# Side-chain requirements of an antibody Fv against a bacterial lectin

The surface that the binder covers is built mostly of β-strands, on which a hydrophobic patch of leucine, methionine and isoleucine lies among threonines, aromatic rings and charged side chains. It belongs to a lectin from the Terrabacteria group, and the binder is an antibody Fv with a heavy chain (HC) and a light chain (LC).

Target sequence: MVKMEVSFQGRGRLLGQEITDTGTYWQTIRPGGILYGEGHVLFMTSAGDIVDWVGGGIGRPIGPGYKASYGVWGSAQTSSEKLARLGQVADVLEYEVEEDGSYRWTMWEWIGGGMSAEEAASAR

Starting design: VH: QVQLVQSGAEVKKPGSSVKVSCKASGGSLRGFWISWVRQAPGQGLEYLGEVEPEDGLTNYNKKFKGRVTITADKSTSTAYMELSSLRSEDTAVYYCARGGFFLAVGDPNLDYWGQGTMVTVSS VL: DVVMTQSPLSLPVTLGQPASISCRSSQSLLYPYVPNWVNWFQQRPGQSPRRLIYKASDRASGVPDRFSGSGSGTDFTLKISRVEAEDVGVYYCMQMLMVTPTFGQGTKLEIK

This is the structural model for those sequences.
């Protein structure tokens, strides 16, 4: 089974604050060309808050080149009081990769007890 | 190969504004952030901010908050940096550079730079 | 903001000899599962900066193998195994881990 290690760095916003997102994930290809990955992300705010995130996802090729769409899940830990709620909910993300390998994602907090989510972060 | 071509040199008076353009040729800005960095004569490099051309998202160095505006026009593959309330210490060469990152091997952050635009602020 | 401090600021070198430039960050840039987001740039006289090294140790495309980078945490080093005449210029380190990227003050390499 082939594993691909992907390092990344992006910029975006988390609960209205400017952030960097960076980390590493490892991806394998499952039967039928389904992409599976697990990874770790560090979010850093300009105010010095640090958020550790871990998660995984399932992706499907949807076009030529690297074009693929992923459903992603995860959770965060942080000692920041301003961002404490991120450690109290699950996350769901939409993660999209274009033909040329550029990407974007949007993260929502999944509150539980129903089919609801709130957008918490996004990056490109 | 992508090339970043900037607008020409400008001479400005204190208190005015300048707008520098950065056009991608031989490729597209789609999927990349465009960063702006300046260099005063005989001095080092200083980050100003950046824009993501698809959605117009920006990130600014707080040192320049309120004076710098960075925008992009995705239809022309051109990014712009406007600096207002110019002072003599804003005299510098202003560079644009390609930012962002790809999956896979390599990191395009600041991998291609424009030729630079000299902005001179004098009374 | 993270301060990147380069040493030395001026570096005269004899052609064919090695050169080494140090860069120190004001706080550790080492985090689990996070690449070392430190870049090195070369700026030849009258030219735009050119990226030499990214992720502390990876050479950019088209950069000769006499350039190498190393380091982690707070201490980063750029080495040139054999200095050539075309290497004259100013070298900058830069961190891109934090929200605001910051550059070192530069090291001017000169041929003696």
């Amino acid at each position: 089974m082939v594993k691909m290690e992907v390092s990344f760095q992006g910029r975006g916003r988390l609960l209205g604050q400017e952030i960097t997102d960076t980390g590493t994930y490892w991806q394998t290809i499952r039967p039928g060309g389904i992409l599976y990955g697990e990874g770790h992300v560090l979010f850093m705010t300009s105010a010095g808050d640090i958020v550790d995130w871990v998660g995984g996802g399932i992706g499907r090729p949807i076009g030529p080149g690297y074009k693929a769409s992923y459903g992603v899940w995860g959770s965060a830990q942080t000692s920041s009081e301003k961002l404490a709620r991120l450690g109290q909910v699950a996350d769901v993300l939409e993660y999209e990769v274009e033909e040329d390998g550029s990407y974007r994602w949007t993260m929502w907090e999944w509150i539980g007890g129903g089919m609801s989510a709130e957008e918490a972060a996004s990056a490109r | 190969q992508v090339q970043l071509v900037q607008s020409g040199a400008e001479v400005k008076k204190p208190g005015s504004s300048v707008k520098v353009s950065c056009k991608a040729s031989g490729g597209s800005l789609r999927g990349f952030w465009i960063s702006w960095v300046r260099q005063a004569p005989g001095q080092g490099l200083e980050y100003l901010g950046e824009v993501e051309p698809e959605d117009g998202l920006t990130n600014y160095n707080k040192k320049f908050k309120g004076r710098v505006t960075i925008t992009a026009d995705k239809s022309t593959s051109t990014a712009y940096m406007e600096l207002s309330s110019l002072r003599s210490e804003d005299t510098a060469v202003y560079y644009c550079a390609r930012g962002g990152f790809f999956l896979a091997v390599g990191d395009p952050n600041l991998d291609y730079w424009g030729q630079g635009t000299m902005v001179t602020v004098s009374s | 903001d993270v301060v990147m401090t380069q040493s030395p600021l001026s570096l005269p070198v004899t052609l064919g000899q090695p050169a080494s430039i140090s860069c120190r960050s004001s706080q550790s840039l080492l985090y689990p599962y996070v690449p070392n987001w430190v870049n090195w740039f070369q700026q030849r006289p009258g030219q735009s900066p050119r990226r030499l090294i990214y992720k502390a140790s990876d050479r950019a495309s088209g950069v000769p193998d006499r350039f190498s980078g190393s380091g982690s945490g707070t201490d980063f080093t750029l080495k040139i195994s054999r200095v050539e005449a075309e290497d004259v210029g100013v070298y900058y380190c830069m961190q891109m881990l934090m929200v605001t990227p910051t550059f070192g003050q530069g090291t001017k390499l000169e041929i003696k």

All structures and outcomes described here are computational predictions, not measurements. Numbering is sequential along each chain. Binder residues carry the prefix HC or LC, and unprefixed residues are the target's. Each trial edits the baseline, meaning the best design so far.

## 1. HC Glu52 to Leu and LC Tyr33 to Val

HC Glu52, in CDR-H2, forms a salt bridge with Arg124. LC Tyr33, in CDR-L1, rests against Trp26 and His40 and makes a backbone hydrogen bond with Thr24. With leucine and valine in their places, predicted binding worsens sharply. No reliable binding arrangement emerges. Losing the charge pair, the aromatic packing or both may be responsible, and the baseline stands.

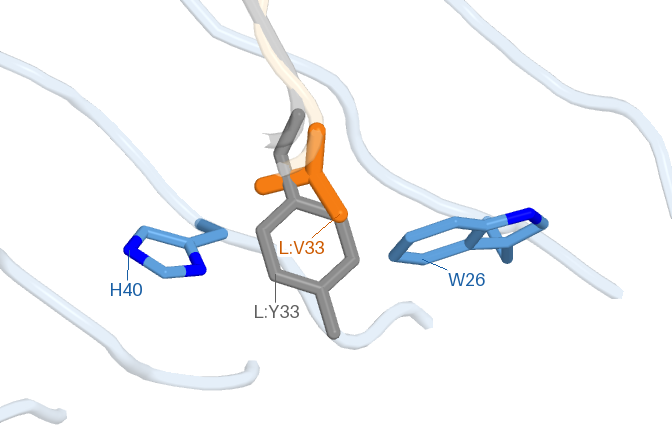
LC Tyr33 to Val beside target Trp26 and His40, with the old side chain gray, the new one orange and target residues blue. The close-ups each come from a single predicted structure, whose polar contacts are dashed; only those that persist from model to model count as bonds in the text.

## 2. HC Leu57 to Asp and LC Tyr31 to Arg

HC Leu57, in CDR-H2, only grazes Arg13, while LC Tyr31, in CDR-L1, covers Leu42, Met44 and Ile50. In this variant, interaction with the target is predicted to be strongly disfavoured. The Fv cannot be placed with confidence, and the edits are dropped. A charge on the hydrophobic patch is a plausible cause, although the aspartate may contribute.

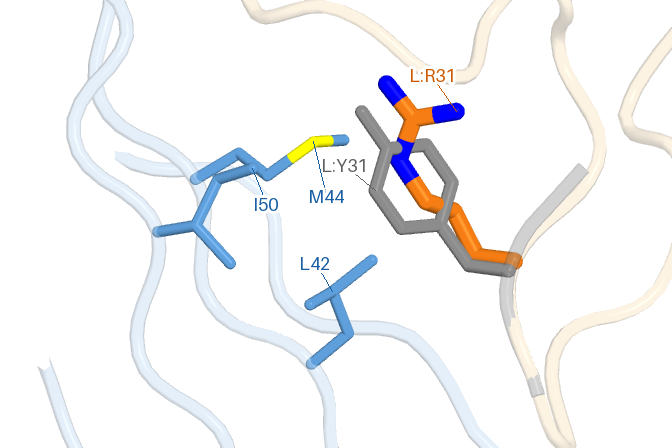
LC Tyr31 to Arg beside target Leu42, Met44 and Ile50.

## 3. HC Phe101 to Tyr and LC Met96 to Ser

HC Phe101, in CDR-H3, lies against Phe8, Gln9 and Tyr103, and LC Met96, in CDR-L3, makes a backbone hydrogen bond with Gln9. The variant is expected to bind about as tightly as the baseline, which is retained. The tyrosine meets Gln9, Gly10, Tyr103 and Arg124, and the serine adds a hydrogen bond to Gln9. The new polar contacts may merely offset the cost of shedding water.

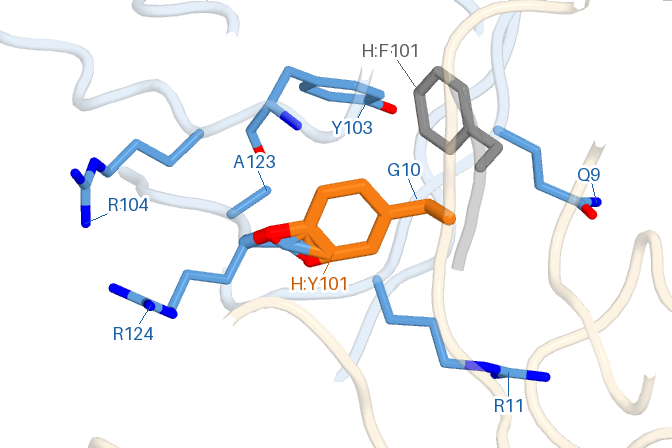
HC Phe101 to Tyr among target Gln9, Gly10, Arg11, Tyr103 and Arg124.

## 4. LC Trp37 to His

LC Trp37, in CDR-L1, spans Phe8, Gln9 and Thr22 and hydrogen-bonds to Thr22. As far as modelled binding goes, histidine is highly detrimental, and it is not kept. The smaller ring still touches Gln9 and Thr22 but loses Phe8 and the hydrogen bond, suggesting that this site needs the breadth of an indole.

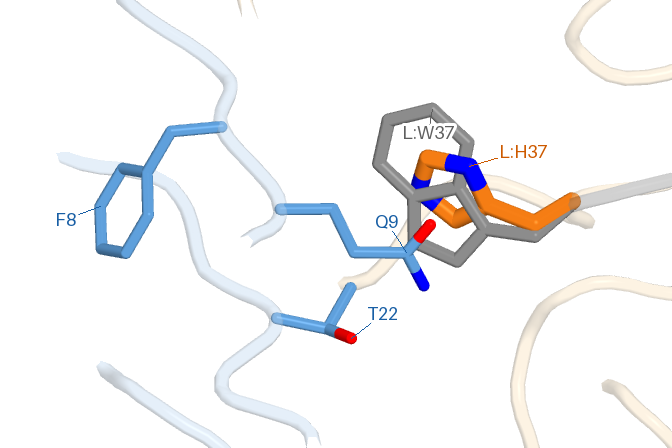
LC Trp37 to His beside target Phe8, Gln9 and Thr22.

## 5. LC Tyr33 to His and LC Trp37 to Tyr

LC Tyr33 leans on Trp26 and His40, and LC Trp37 on Phe8, Gln9 and Thr22. Introduced together, histidine and tyrosine are a large setback for predicted binding. No trustworthy complex results, and the baseline stays. Aromatic character alone appears insufficient at one or both positions.

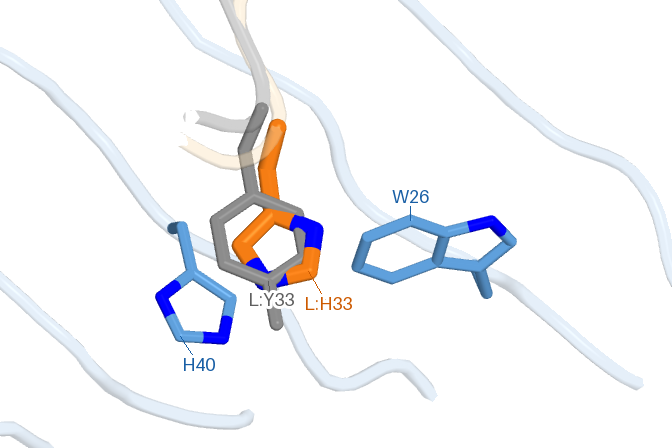
LC Tyr33 to His beside target Trp26 and His40.

## 6. HC Phe102 to Gly and HC Leu103 to Ile

In CDR-H3, HC Phe102 covers Asp100, Gly101 and Ser102, while HC Leu103 touches Val6 and Val97 and pairs its backbone with Gly101. The computed consequence of these edits is that binding improves, and both enter the baseline.

The glycine forms a backbone-to-backbone hydrogen bond with Gln9. The isoleucine keeps Val6 and the Gly101 bond and reaches Tyr66, while HC Asp55 gains a salt bridge with Arg104. Removing the ring may let the loop settle against the target strand, but neither edit is tested alone.

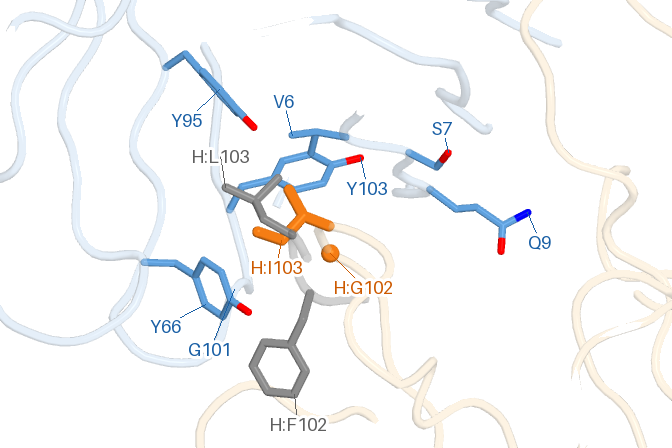
HC Phe102 to Gly and HC Leu103 to Ile near target Val6, Gln9, Tyr66 and Gly101.

## 7. HC Phe101 to Ile and LC Leu97 to Ile

HC Phe101 now lies along Gln9, Gly10 and Arg11. LC Leu97, in CDR-L3, touches Met44 and makes a backbone hydrogen bond with Thr20. With isoleucine at both, the interaction is predicted to be essentially unaffected, so the baseline stands. HC Ile101 touches only Gly10, LC Ile97 leaves Met44, and CDR-L1 loses some hydrogen bonding. New bonds from HC Val105 to Tyr66 and LC Lys55 to Ser7 may compensate.

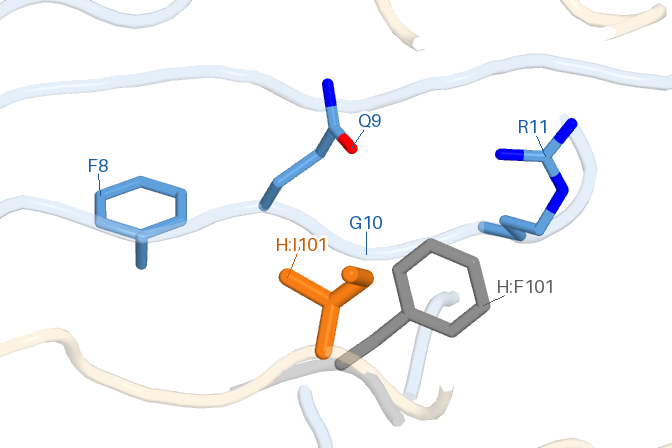
HC Phe101 to Ile beside target Phe8, Gln9, Gly10 and Arg11.

## 8. LC Val34 to Trp

LC Val34, in CDR-L1, sits against Thr22 and Leu42. The tryptophan variant is expected to bind far less tightly than the baseline and is set aside. It finds no dependable placement, probably because an indole cannot fit a space suited to valine.

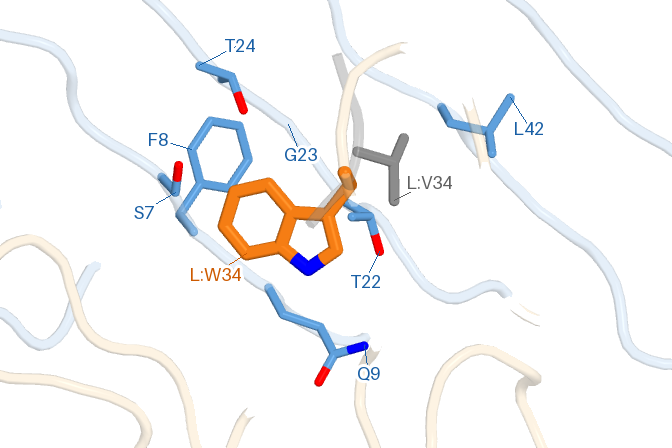
LC Val34 to Trp among target Phe8, Thr22, Thr24 and Leu42.

## 9. HC Ala104 to Ser

HC Ala104, in CDR-H3, touches Ser7 and pairs with its backbone. For predicted binding, serine is beneficial, and it is carried forward. The backbone bond persists without the packing, while LC Pro35 and LC Lys55 now engage Ser7 and CDR-L3 sheds some contact. The serine adds no contact of its own, so the benefit may come indirectly from how the loops sit.

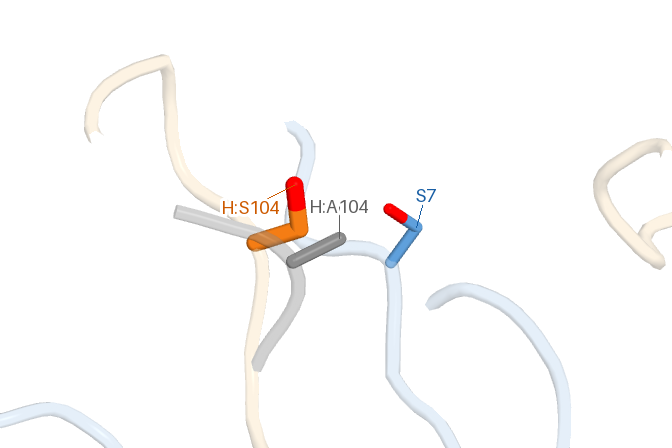
HC Ala104 to Ser beside target Ser7.

## 10. HC Trp33 to Asp and LC Val99 to Trp

HC Trp33, in CDR-H1, lies against Arg11 and hydrogen-bonds to the Arg124 backbone. LC Val99, in CDR-L3, touches Glu18, Ile19 and Ser46. Introduced into this binder, the pair is a setback for computed binding and is discarded. The new tryptophan adds Thr20 and Thr45, but the aspartate scarcely reaches Arg11, and CDR-H2 loses its hydrogen bonds to Arg13. A short carboxylate may substitute poorly for a ring against arginine, though either edit could be at fault.

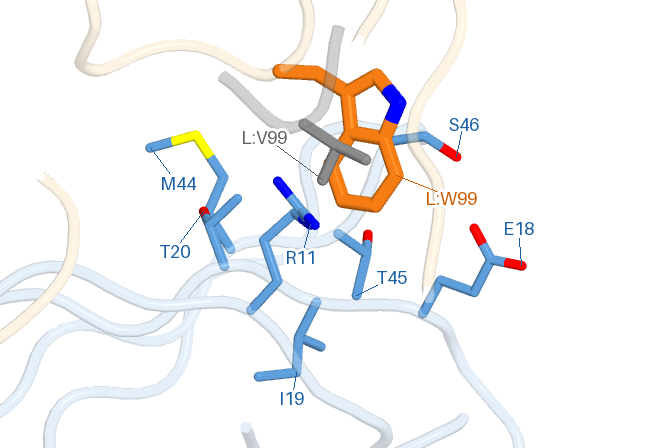
LC Val99 to Trp among target Glu18, Ile19, Thr20, Thr45 and Ser46.

## 11. HC Asn59 to Arg

HC Asn59, in CDR-H2, hydrogen-bonds to Arg13. With arginine here, modelled binding worsens, and the asparagine stays. The longer side chain reaches Glu18 and the backbones of Gly12 and Ile19, but it presses against Arg11, and the loop's bonds to Arg13 disappear. Their loss and the repulsion between like charges probably outweigh the gains.

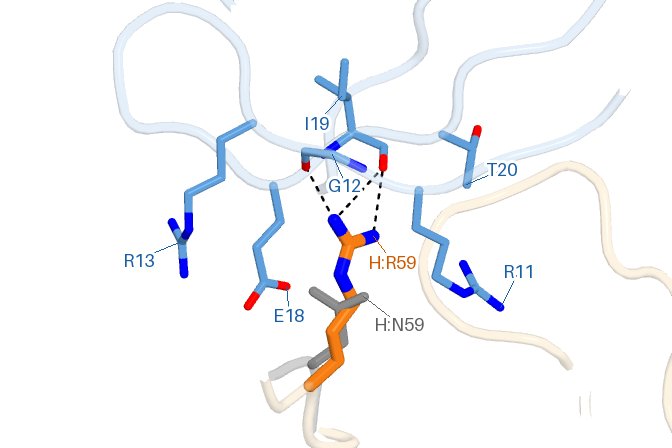
HC Asn59 to Arg among target Arg11, Gly12, Arg13, Glu18 and Ile19.

## 12. HC Phe101 to Tyr and HC Leu110 to Arg

HC Phe101 rests on Gln9, Gly10 and Arg11, whereas HC Leu110, also in CDR-H3, has no consistent target contact. In this variant, interaction is predicted to be favoured, and both edits join the baseline.

The tyrosine preserves the packing and adds a hydrogen bond to Arg11. HC Arg110 finds no lasting partner on the target, but HC Arg98 gains a salt bridge with Asp100. Either edit could be responsible, especially as the same tyrosine belongs to a neutral pair on the earlier baseline of trial 3.

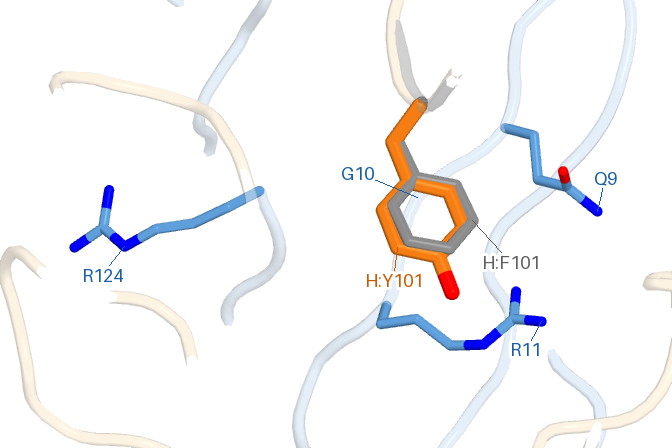
HC Phe101 to Tyr beside target Gln9, Gly10, Arg11 and Arg124.

## 13. HC Ser104 to Gln and LC Pro35 to Tyr

Both residues meet Ser7, HC Ser104 through its backbone and LC Pro35, in CDR-L1, through packing. The variant is expected to bind much less tightly than the baseline and is rejected. Its position on the target is uncertain, but one or both larger side chains may crowd the strand.

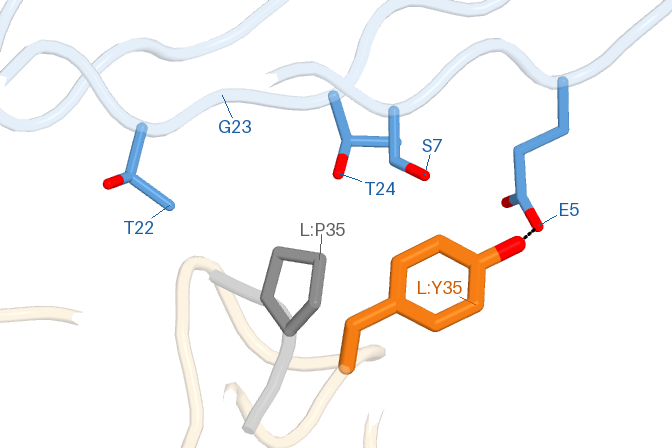
LC Pro35 to Tyr among target Glu5, Ser7, Thr22, Gly23 and Thr24.

## 14. HC Tyr101 to Arg and HC Gly102 to Tyr

HC Tyr101 covers Gln9 through Arg11 and hydrogen-bonds to Arg11, while HC Gly102 pairs with the Gln9 backbone. As far as predicted binding goes, these edits are severely detrimental, and neither is kept. The Gln9 backbone bond survives, but the arginine turns toward Tyr103, Ala123 and Arg124, and LC Met96 and LC Met98 lose their bonds to Arg11. Added positive charge near target arginines, or renewed bulk at HC position 102, may account for the decline.

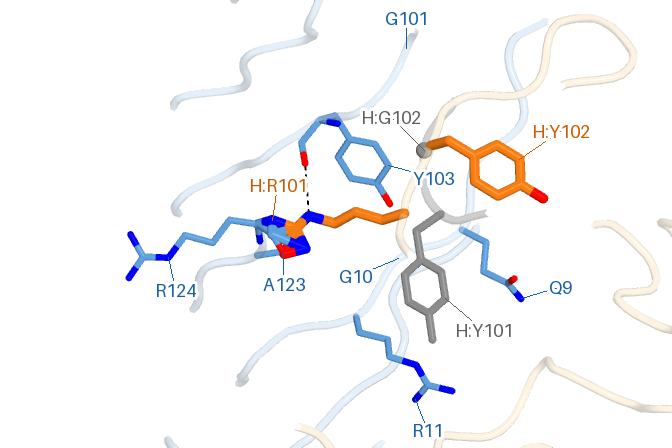
HC Tyr101 to Arg and HC Gly102 to Tyr near target Gln9, Arg11, Tyr103 and Arg124.

## 15. LC Tyr33 to Ser and LC Trp37 to Gln

LC Tyr33 engages Thr24, Trp26 and His40, and LC Trp37 engages Phe8, Gln9 and Thr22. Introduced together, the polar replacements are a setback for modelled binding, leaving the baseline unchanged. Contact with Trp26 and Phe8 vanishes, as does the hydrogen bond to Thr22, which again points to lost aromatic packing. The contacts do not explain why the penalty is milder than in trial 4.

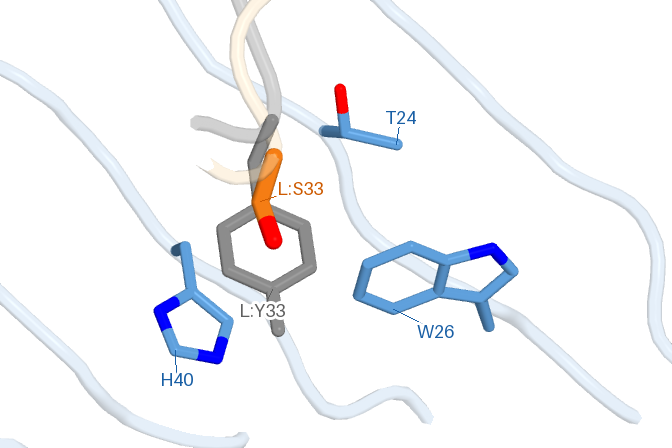
LC Tyr33 to Ser beside target Thr24, Trp26 and His40.

## The resulting design and the target's preferences

The best design is that of trial 12, which is predicted to bind far better than the start. Its edits all lie in CDR-H3: HC Phe101 to Tyr, HC Phe102 to Gly, HC Leu103 to Ile, HC Ala104 to Ser and HC Leu110 to Arg.

Final design: VH: QVQLVQSGAEVKKPGSSVKVSCKASGGSLRGFWISWVRQAPGQGLEYLGEVEPEDGLTNYNKKFKGRVTITADKSTSTAYMELSSLRSEDTAVYYCARGGYGISVGDPNRDYWGQGTMVTVSS VL: DVVMTQSPLSLPVTLGQPASISCRSSQSLLYPYVPNWVNWFQQRPGQSPRRLIYKASDRASGVPDRFSGSGSGTDFTLKISRVEAEDVGVYYCMQMLMVTPTFGQGTKLEIK

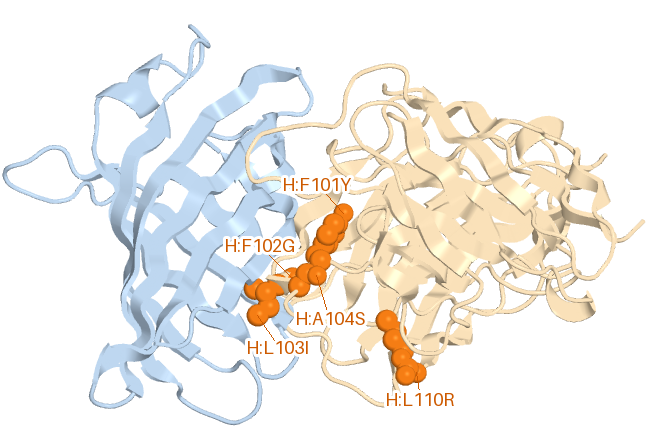
The whole final complex, with the target pale blue, the binder pale orange and side chains that differ from the start as orange spheres.

The predictions favour a CDR-H3 whose backbone pairs with target Ser7, Gln9 and Gly101, with small residues at HC positions 102 and 104 flanking a branched hydrophobe against Val6. HC position 101 accommodates phenylalanine, tyrosine or isoleucine in the combinations tried. In the light chain, they favour LC Trp37 over Phe8 and a compact LC Val34. Paired edits also suggest keeping LC Tyr31 on the hydrophobic patch, LC Tyr33 against Trp26, HC Trp33 against Arg11 and HC Glu52 opposite Arg124.

They disfavour shrinking the CDR-L1 aromatics, adding bulk at LC position 34 or around Ser7, and bringing positive charge close to Arg11, where the neutral, hydrogen-bonding HC Asn59 is preferred.